# Reshaping a minibinder against Bradyrhizobium heme oxygenase

The target is Bradyrhizobium heme oxygenase: MLVGASDVTRHVGRSSSGLRERLRDATSDAHRELDAQLSAFDLTGVSGYRRFLHASAGALLPLEAALADAGVDGIFPDWPERSRSAAIATDLDRLGASAAAMVSVPPLTRSGVFGTMYVLEGSRLGAKFLLKTVADAADPRIGAATLYLRHGTGKRLWQNFLSKLESEVCDEIEVIAAARIAFAAFEQAADRA

The starting binder has 63 residues: MEEDILKILKDAFPGAPEEEIRRMFRKMLRALERNGISPEEFFKKGGPYQALFFNPDELLADE

Computed backbone of the complex, before any changes:
Amino acid sequence: MLVGASDVTRHVGRSSSGLRERLRDATSDAHRELDAQLSAFDLTGVSGYRRFLHASAGALLPLEAALADAGVDGIFPDWPERSRSAAIATDLDRLGASAAAMVSVPPLTRSGVFGTMYVLEGSRLGAKFLLKTVADAADPRIGAATLYLRHGTGKRLWQNFLSKLESEVCDEIEVIAAARIAFAAFEQAADRA
Amino acid sequence: MEEDILKILKDAFPGAPEEEIRRMFRKMLRALERNGISPEEFFKKGGPYQALFFNPDELLADE
Repeated sequence: MLVGASDVTRHVGRSSSGLRERLRDATSDAHRELDAQLSAFDLTGVSGYRRFLHASAGALLPLEAALADAGVDGIFPDWPERSRSAAIATDLDRLGASAAAMVSVPPLTRSGVFGTMYVLEGSRLGAKFLLKTVADAADPRIGAATLYLRHGTGKRLWQNFLSKLESEVCDEIEVIAAARIAFAAFEQAADRA
Repeated sequence: MEEDILKILKDAFPGAPEEEIRRMFRKMLRALERNGISPEEFFKKGGPYQALFFNPDELLADE
């Protein structure tokens, strides 16, 4: 048998405590439930797309405000390149939408910043797939309002976030709780839309 | 369609080796199959599966 103790070492987590794997597993159901809820929006029409952005802003804006209040720019110096509040606000203005009704989010601890960022930065891949759908929409107002969905294109924002997460000592309970709260914020905002 | 999806993955994971991008694509296809979702319908522009979430962390995970 050529298989030895190396199997144990090959299965050692990619993060300093396996936090990343446990965070992924602990939020998988919340992610699936949010996707099912967001899939109810008809993004091929301007009314449905506007409602989708309005709902998304209702969670994104207060979550990013909570990140700022927690000092995220001191933890992630590239925070100005990650924030999407201005992009989604510009898109909503271009669509003639009213101000988003913000959901309530609690203050964040330092560990909570990482949990919140995991959800926000992880959403970028899905946004690229949604962009594929909306970029060819017949109504040109939709194509003119894609700053949110195309935000961060070509940048290594997710990869660099993961590197930072894997190098940090965090309170796992606080990270997972904040990530779940972030998913719930999007669910609550989508319910109001 | 494959070309469009590979471009999206390359854009989402800049600098990743081509073999890693193709591995992610195969993982997406297997996930769709497990859920009974046609890849053609899922990736069709304006199709019923427009908002699907592929968690980027799951695409990077080993199996």

The target site combines hydrophobic side chains (Leu125, Phe129, Trp158) with basic ones (Arg20, Arg24, Lys128, Lys132), a helix bearing His31 and Asp35, and a loop around Arg156. The binder meets it with four helices and their connecting loops.

All structures and outcomes here come from computer modelling, and none has been tested at the bench. Each step makes replacements in the best binder so far, called the reference.

## D4M/F13R/N55S/L60F

What happens with D4M/F13R/N55S/L60F, spread from helix 1 to helix 4? The design scores far below the reference, with no reliable pose. Originally, the binder's loop residues Phe13 and Asn55 rest against target Leu125 and His31, while Asp4 and Leu60 only graze the site. Arginine beside a leucine may be costly, but no replacement is isolated.

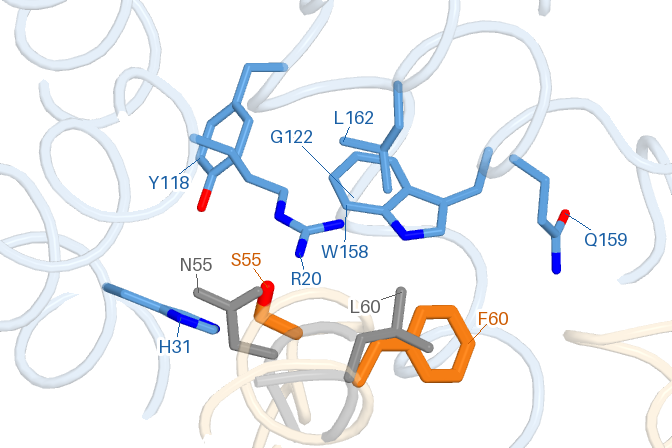
N55S/L60F near target Arg20, His31 and Trp158, with old side chains gray, new ones orange and target residues blue. Throughout, dashed lines are the polar contacts of just the one model drawn; the text counts only contacts that most of the models share.

## F13N/Q50M/A51Q/L59M

How does F13N/Q50M/A51Q/L59M, mostly in loops, fare? The modelled interaction gets weaker. Binder Asn13 trades packing against target Leu125 for a hydrogen bond to Gln159, although binder Leu9 now meets that leucine. Met50 and Gln51 give up packing on target Thr133 and Ser39, and Met59 makes no lasting contact. The new bond may not repay the lost packing.

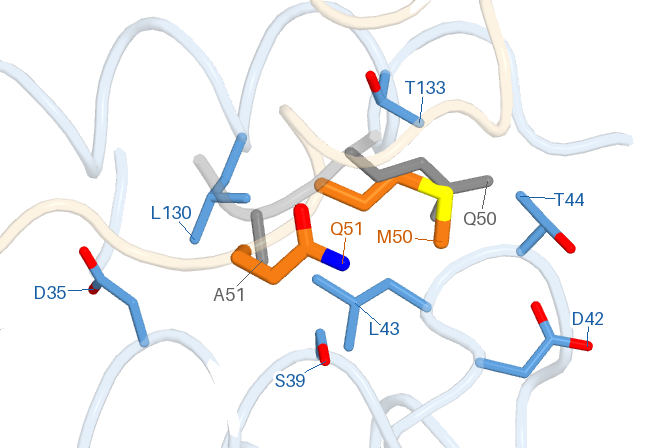
Q50M/A51Q beside target Asp35, Ser39, Leu130 and Thr133.

## I5K/F53Y

What does I5K/F53Y do? It scores below the reference. In helix 1, Ile5 lies against target Phe129 and Lys132, whereas Lys5 holds neither, plausibly because a positive charge suits neither neighbour. Binder Phe43 also leaves Phe129, and loop residue 53 loses its backbone hydrogen bond to target Asp35.

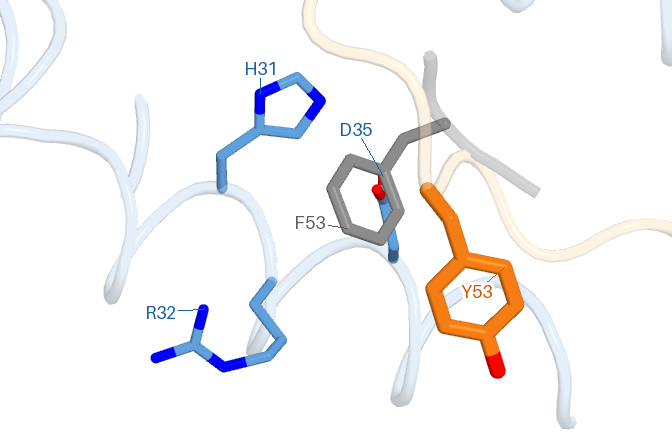
F53Y beside target His31, Arg32 and Asp35.

## I8K/D11Q/D57N/A61S

Where does I8K/D11Q/D57N/A61S land? Far below the reference, without a dependable pose. In helix 1, Ile8 normally covers target Lys128, Phe129 and Lys132, and Asp11 bonds to the target's Gly154 backbone. Asp57 in helix 4 pairs with target Arg20, while Ala61 is peripheral. Removing two acids and adding a lysine probably suits this basic surface poorly.

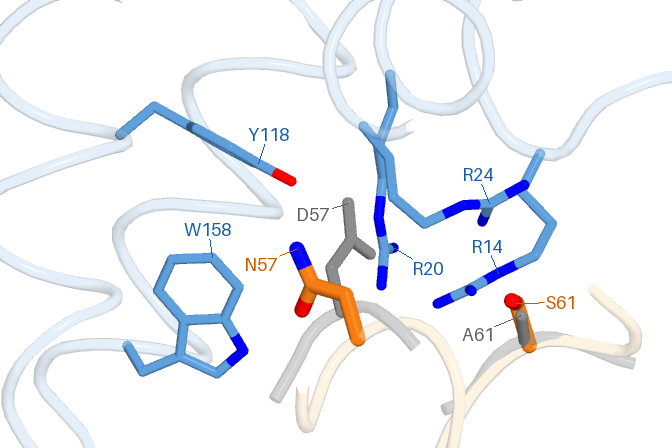
D57N/A61S laid onto the earlier pose, near target Arg20, Arg24 and Tyr118.

## F53Y/D62P

And the loop pair F53Y/D62P? The design scores level with the reference, which stays. Tyr53 again loses the backbone bond to target Asp35, and position 62 has no stable contact either way. That points to I5K as the likelier cause of the earlier decline.

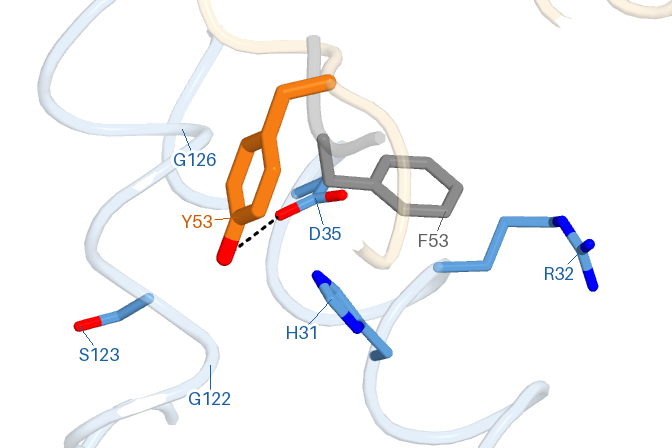
F53Y with target His31, Asp35 and Gly126.

## F53M/F54R

What comes of changing loop neighbours with F53M/F54R? The predicted interaction weakens. Met53 keeps the backbone bond to target Asp35 and adds contacts with His31 and Leu38. Where Phe54 skims target Leu125, Arg54 forms a salt bridge with Asp35 but sits near the target's Arg32. Repulsion there, or losing the aromatic rings, may outweigh the gains.

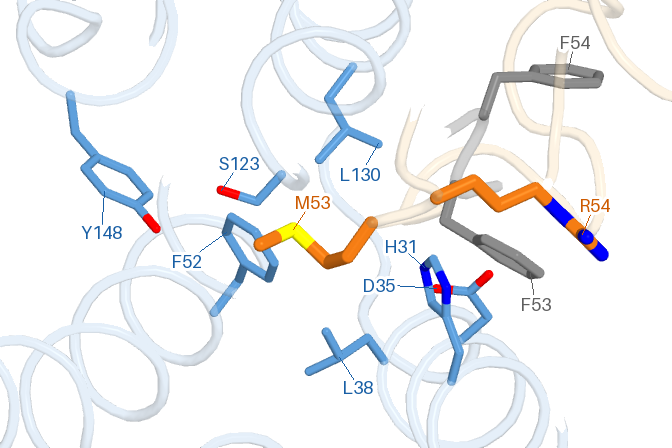
F53M/F54R near target His31, Asp35 and Leu38, with the old binder laid onto the new pose.

## I5Q/A12R/F13P/F54V

How does the binder take I5Q/A12R/F13P/F54V? It scores far lower and cannot be placed with confidence. The replacements remove hydrophobic side chains facing target Phe129 and Leu125, and enlarge binder Ala12, whose backbone bonds to target Gln159. Lost packing and a disturbed end of helix 1 are both plausible causes.

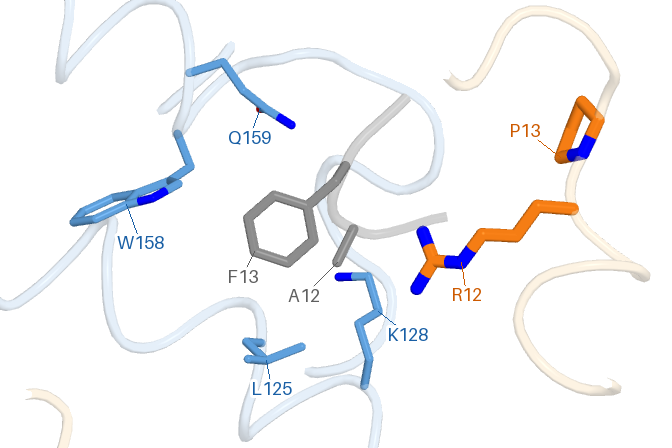
A12R/F13P laid onto the earlier pose, near target Leu125, Lys128 and Gln159.

## A12L/M28R/K45G/N55T

What about A12L/M28R/K45G/N55T? The modelled interaction gets much weaker, leaving the pose uncertain. In the reference, Met28 of helix 2 touches target Phe129, and Lys45 of helix 3 pairs with target Asp136. A charge against the phenyl ring could hurt, though the changes at binder positions 12, 45 and 55 may share the blame.

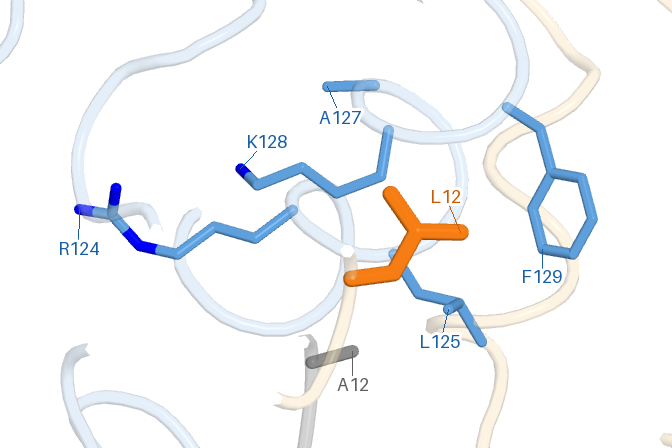
A12L laid onto the earlier pose, near target Leu125, Lys128 and Phe129.

## D11R/Q50M/F53Y/D57V

Which way does D11R/Q50M/F53Y/D57V move the design? It falls far below the reference, and no trustworthy pose emerges. Valine cannot reproduce binder Asp57's salt bridge to target Arg20 or its hydrogen bond to Tyr118, and Arg11 brings positive charge toward a basic site. Positions 11 and 57 again change together, so their effects remain entangled.

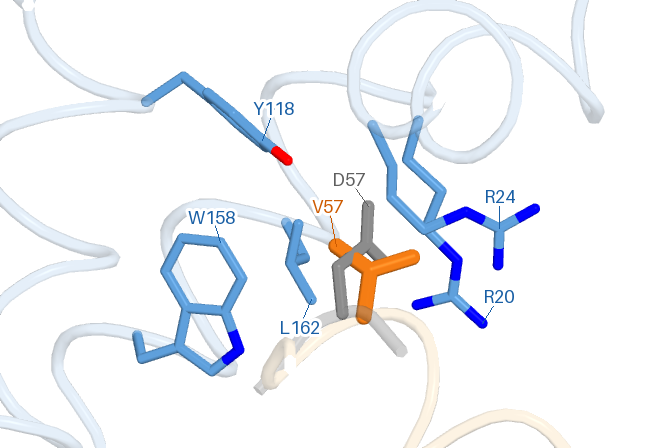
D57V among target Arg20, Arg24, Tyr118 and Trp158.

## F53V/L59R

What follows from F53V/L59R? A much weaker modelled interaction. Val53 loses the backbone bond to target Asp35, and Arg59 in helix 4 drops a light contact with target Leu125. Binder Asp57 also stops packing against target Tyr118 and Trp158, suggesting that the disturbance spreads, despite new contacts from binder Leu9 and Phe13.

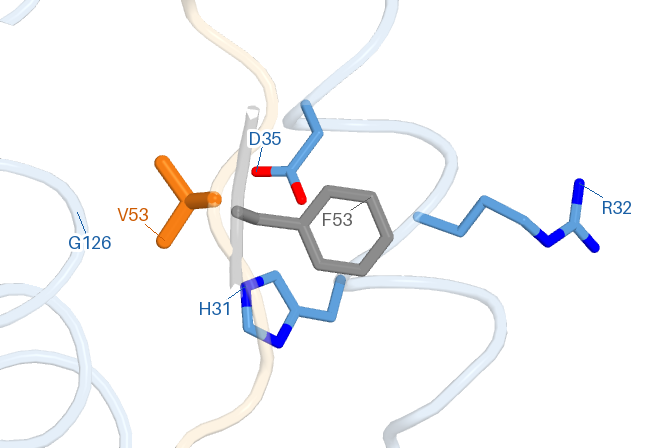
F53V near target His31, Asp35 and Gly126.

## L9M/E58Q

How does L9M/E58Q, in helices 1 and 4, compare? It scores below the reference. Met9 loses a glancing contact with target Leu125. Gln58 hydrogen-bonds to target Ser28 and the Arg24 backbone, where glutamate simply leans on Arg24. These contacts do not readily explain the decline.

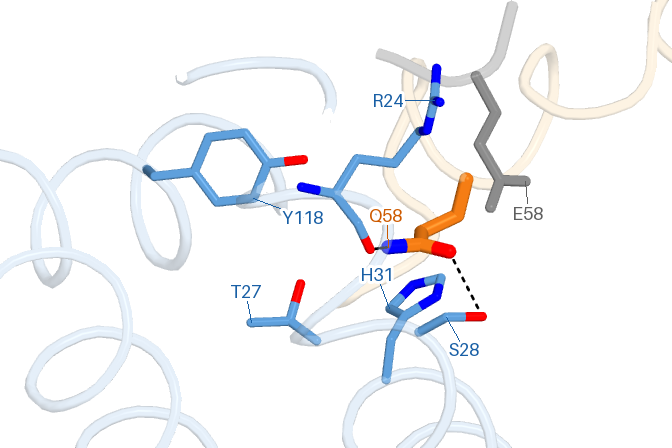
E58Q beside target Arg24, Ser28 and His31.

## G15D/Q50L/P56Y/E58D

What is the effect of G15D/Q50L/P56Y/E58D? The predicted interaction is about unchanged, and the reference stays. In a shifted pose, loop residue Asp15 pairs with target Arg156, and Tyr56 in helix 4 keeps proline's partners while reaching target Arg124. Leu50 leaves target Thr133 and Asp58 loosens from target Arg24, so gains and losses may cancel.

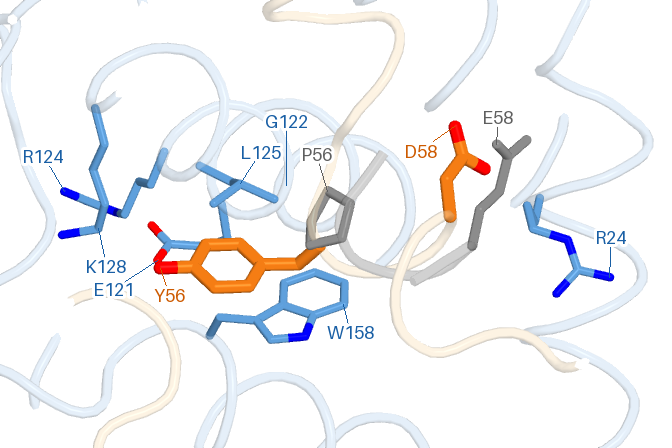
P56Y/E58D near target Arg24, Arg124, Leu125 and Trp158.

## P14I/A51S

Where does the loop pair P14I/A51S land? It scores above the reference and takes its place. Ile14 keeps proline's contacts with the target's Gly154 to Arg156 loop and adds a backbone hydrogen bond to Gln159, perhaps because isoleucine has the amide hydrogen that proline lacks. Binder Asp11 gains a salt bridge to target Lys128, while Ser51 lets go of target Ser39. Neither replacement is tested alone.

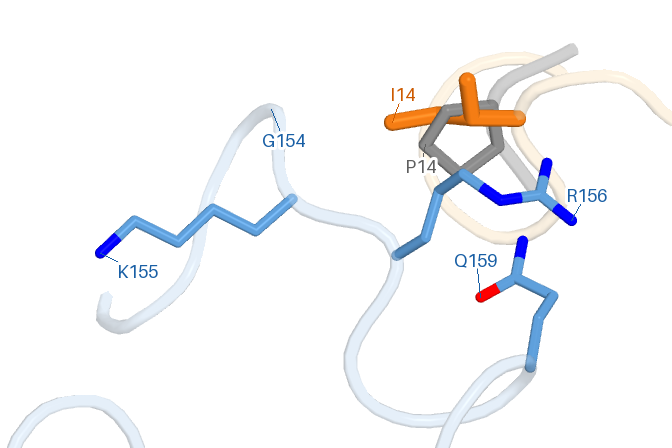
P14I against target Gly154, Lys155, Arg156 and Gln159.

## A16E/L52F/L60Q/D62P

What does A16E/L52F/L60Q/D62P do on this background? The modelled interaction gets stronger, and all four are carried forward. In helix 4, Gln60 hydrogen-bonds to target Arg20 and Trp158, which leucine only brushes. Loop residues Glu16 and Phe52 make light contact, and Pro62 none. Binder Asp57 gains a salt bridge to target Arg24, and Phe54 settles against target Phe129. Better polar pairing is a plausible, unisolated cause.

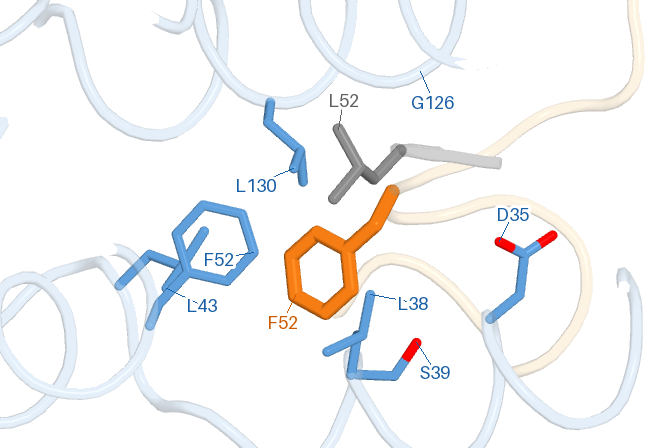
L52F near target Asp35, Leu38 and Ser39.

## S38T/P48F

How do the loops respond to S38T/P48F? The design roughly ties with the reference and is not kept. Neither original residue holds the target, and Thr38 stays clear, but Phe48 nestles among target Asp35, Leu38, Ser39, Leu43 and Leu130. Why this packing brings no gain is unclear from the contacts.

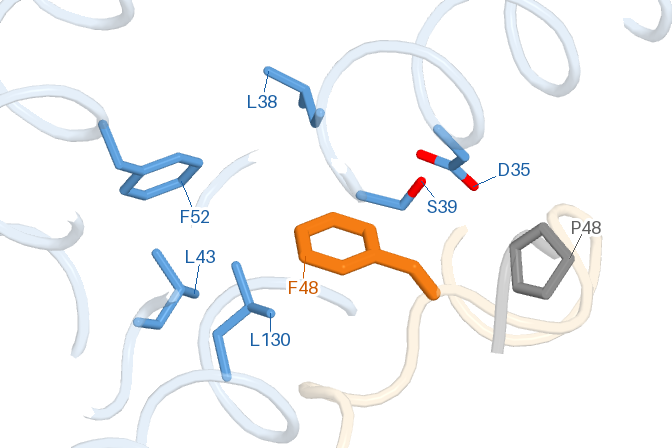
P48F near target Leu38, Leu43 and Leu130, with the old binder laid onto the new pose.

## F43V/S51F/P56W/E58F

And F43V/S51F/P56W/E58F? It scores far below the reference. Phe58 forfeits the salt bridge that Glu58 now makes with target Arg32, along with its packing on Arg24. Trp56 retains proline's partners, Val43 meets target Lys132 and Phe51 remains marginal, but the pose shifts and binder Phe54 leaves target Phe129. Added bulk may force a poorer fit.

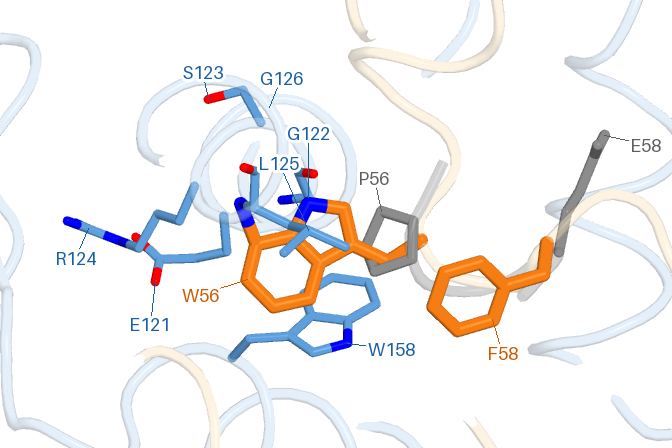
P56W/E58F with target Gly122, Leu125 and Trp158.

## M28F/K45A

What happens in helices 2 and 3 with M28F/K45A? The modelled interaction holds about steady, and the reference stands. Phe28 covers target Phe129 as methionine does, and Ala45 grazes the target where Lys45 no longer engages. Binder Phe13 and Phe54 lose packing on target Leu125 and Phe129, at no evident net cost.

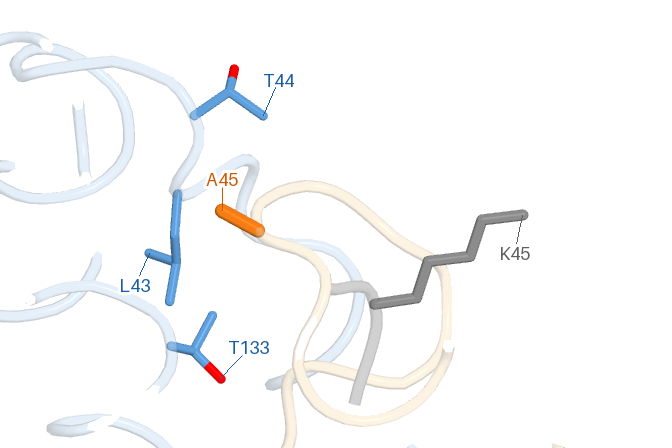
K45A near target Leu43, Thr44 and Thr133, with the old binder laid onto the new pose.

## M28F/E58A

How does M28F/E58A fare? It scores about even with the reference and is not adopted. The pose shifts, with Phe28 still on target Phe129. Ala58 gives up the salt bridge to target Arg32, so losing that bridge alone is unlikely to explain the large drop in the step containing E58F.

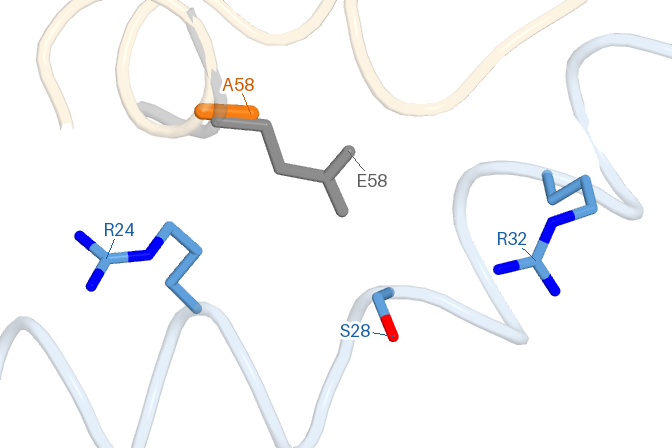
E58A beside target Arg24, Ser28 and Arg32.

## The design with P14I/A16E/A51S/L52F/L60Q/D62P

The best design carries these six replacements, scores far above the start and has a confidently predicted interface: MEEDILKILKDAFIGEPEEEIRRMFRKMLRALERNGISPEEFFKKGGPYQSFFFNPDELQAPE

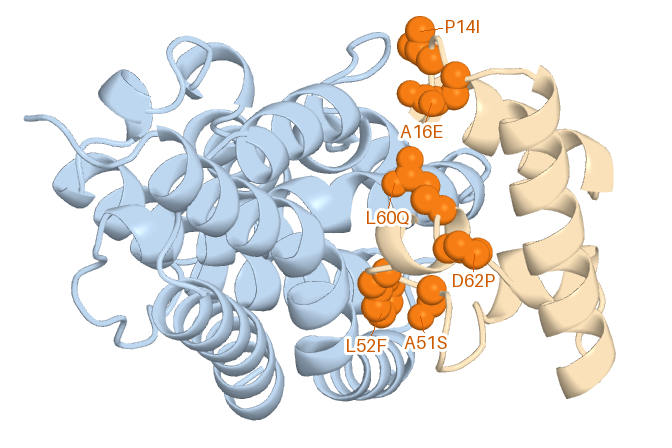
The final complex, with the target pale blue, the binder pale orange and changed side chains as orange spheres.

What, then, does this target want? The predictions favor hydrophobic cover for target Phe129, supplied by binder Ile5, Ile8, Met28 and Phe54, and for target Leu125 and Trp158, supplied by Phe13 and Pro56. Around that core they favor acids facing bases: binder Asp4 with target Lys132, Asp11 with Lys128, and Asp57 with Arg20 and Arg24.

The improved designs also use hydrogen bonds from the binder's Ile14 backbone to target Arg156 and Gln159, and from Gln60 to target Arg20 and Trp158. An aromatic ring appears preferable at binder position 53, while position 28 accepts methionine or phenylalanine.

The predictions disfavor charged or polar replacements at binder positions 5, 8, 13 and 28, and removal of the acids at 11 and 57, though this evidence comes from combined replacements. Every step introducing arginine or lysine scores lower, and extra contacts alone do not ensure a stronger predicted interaction.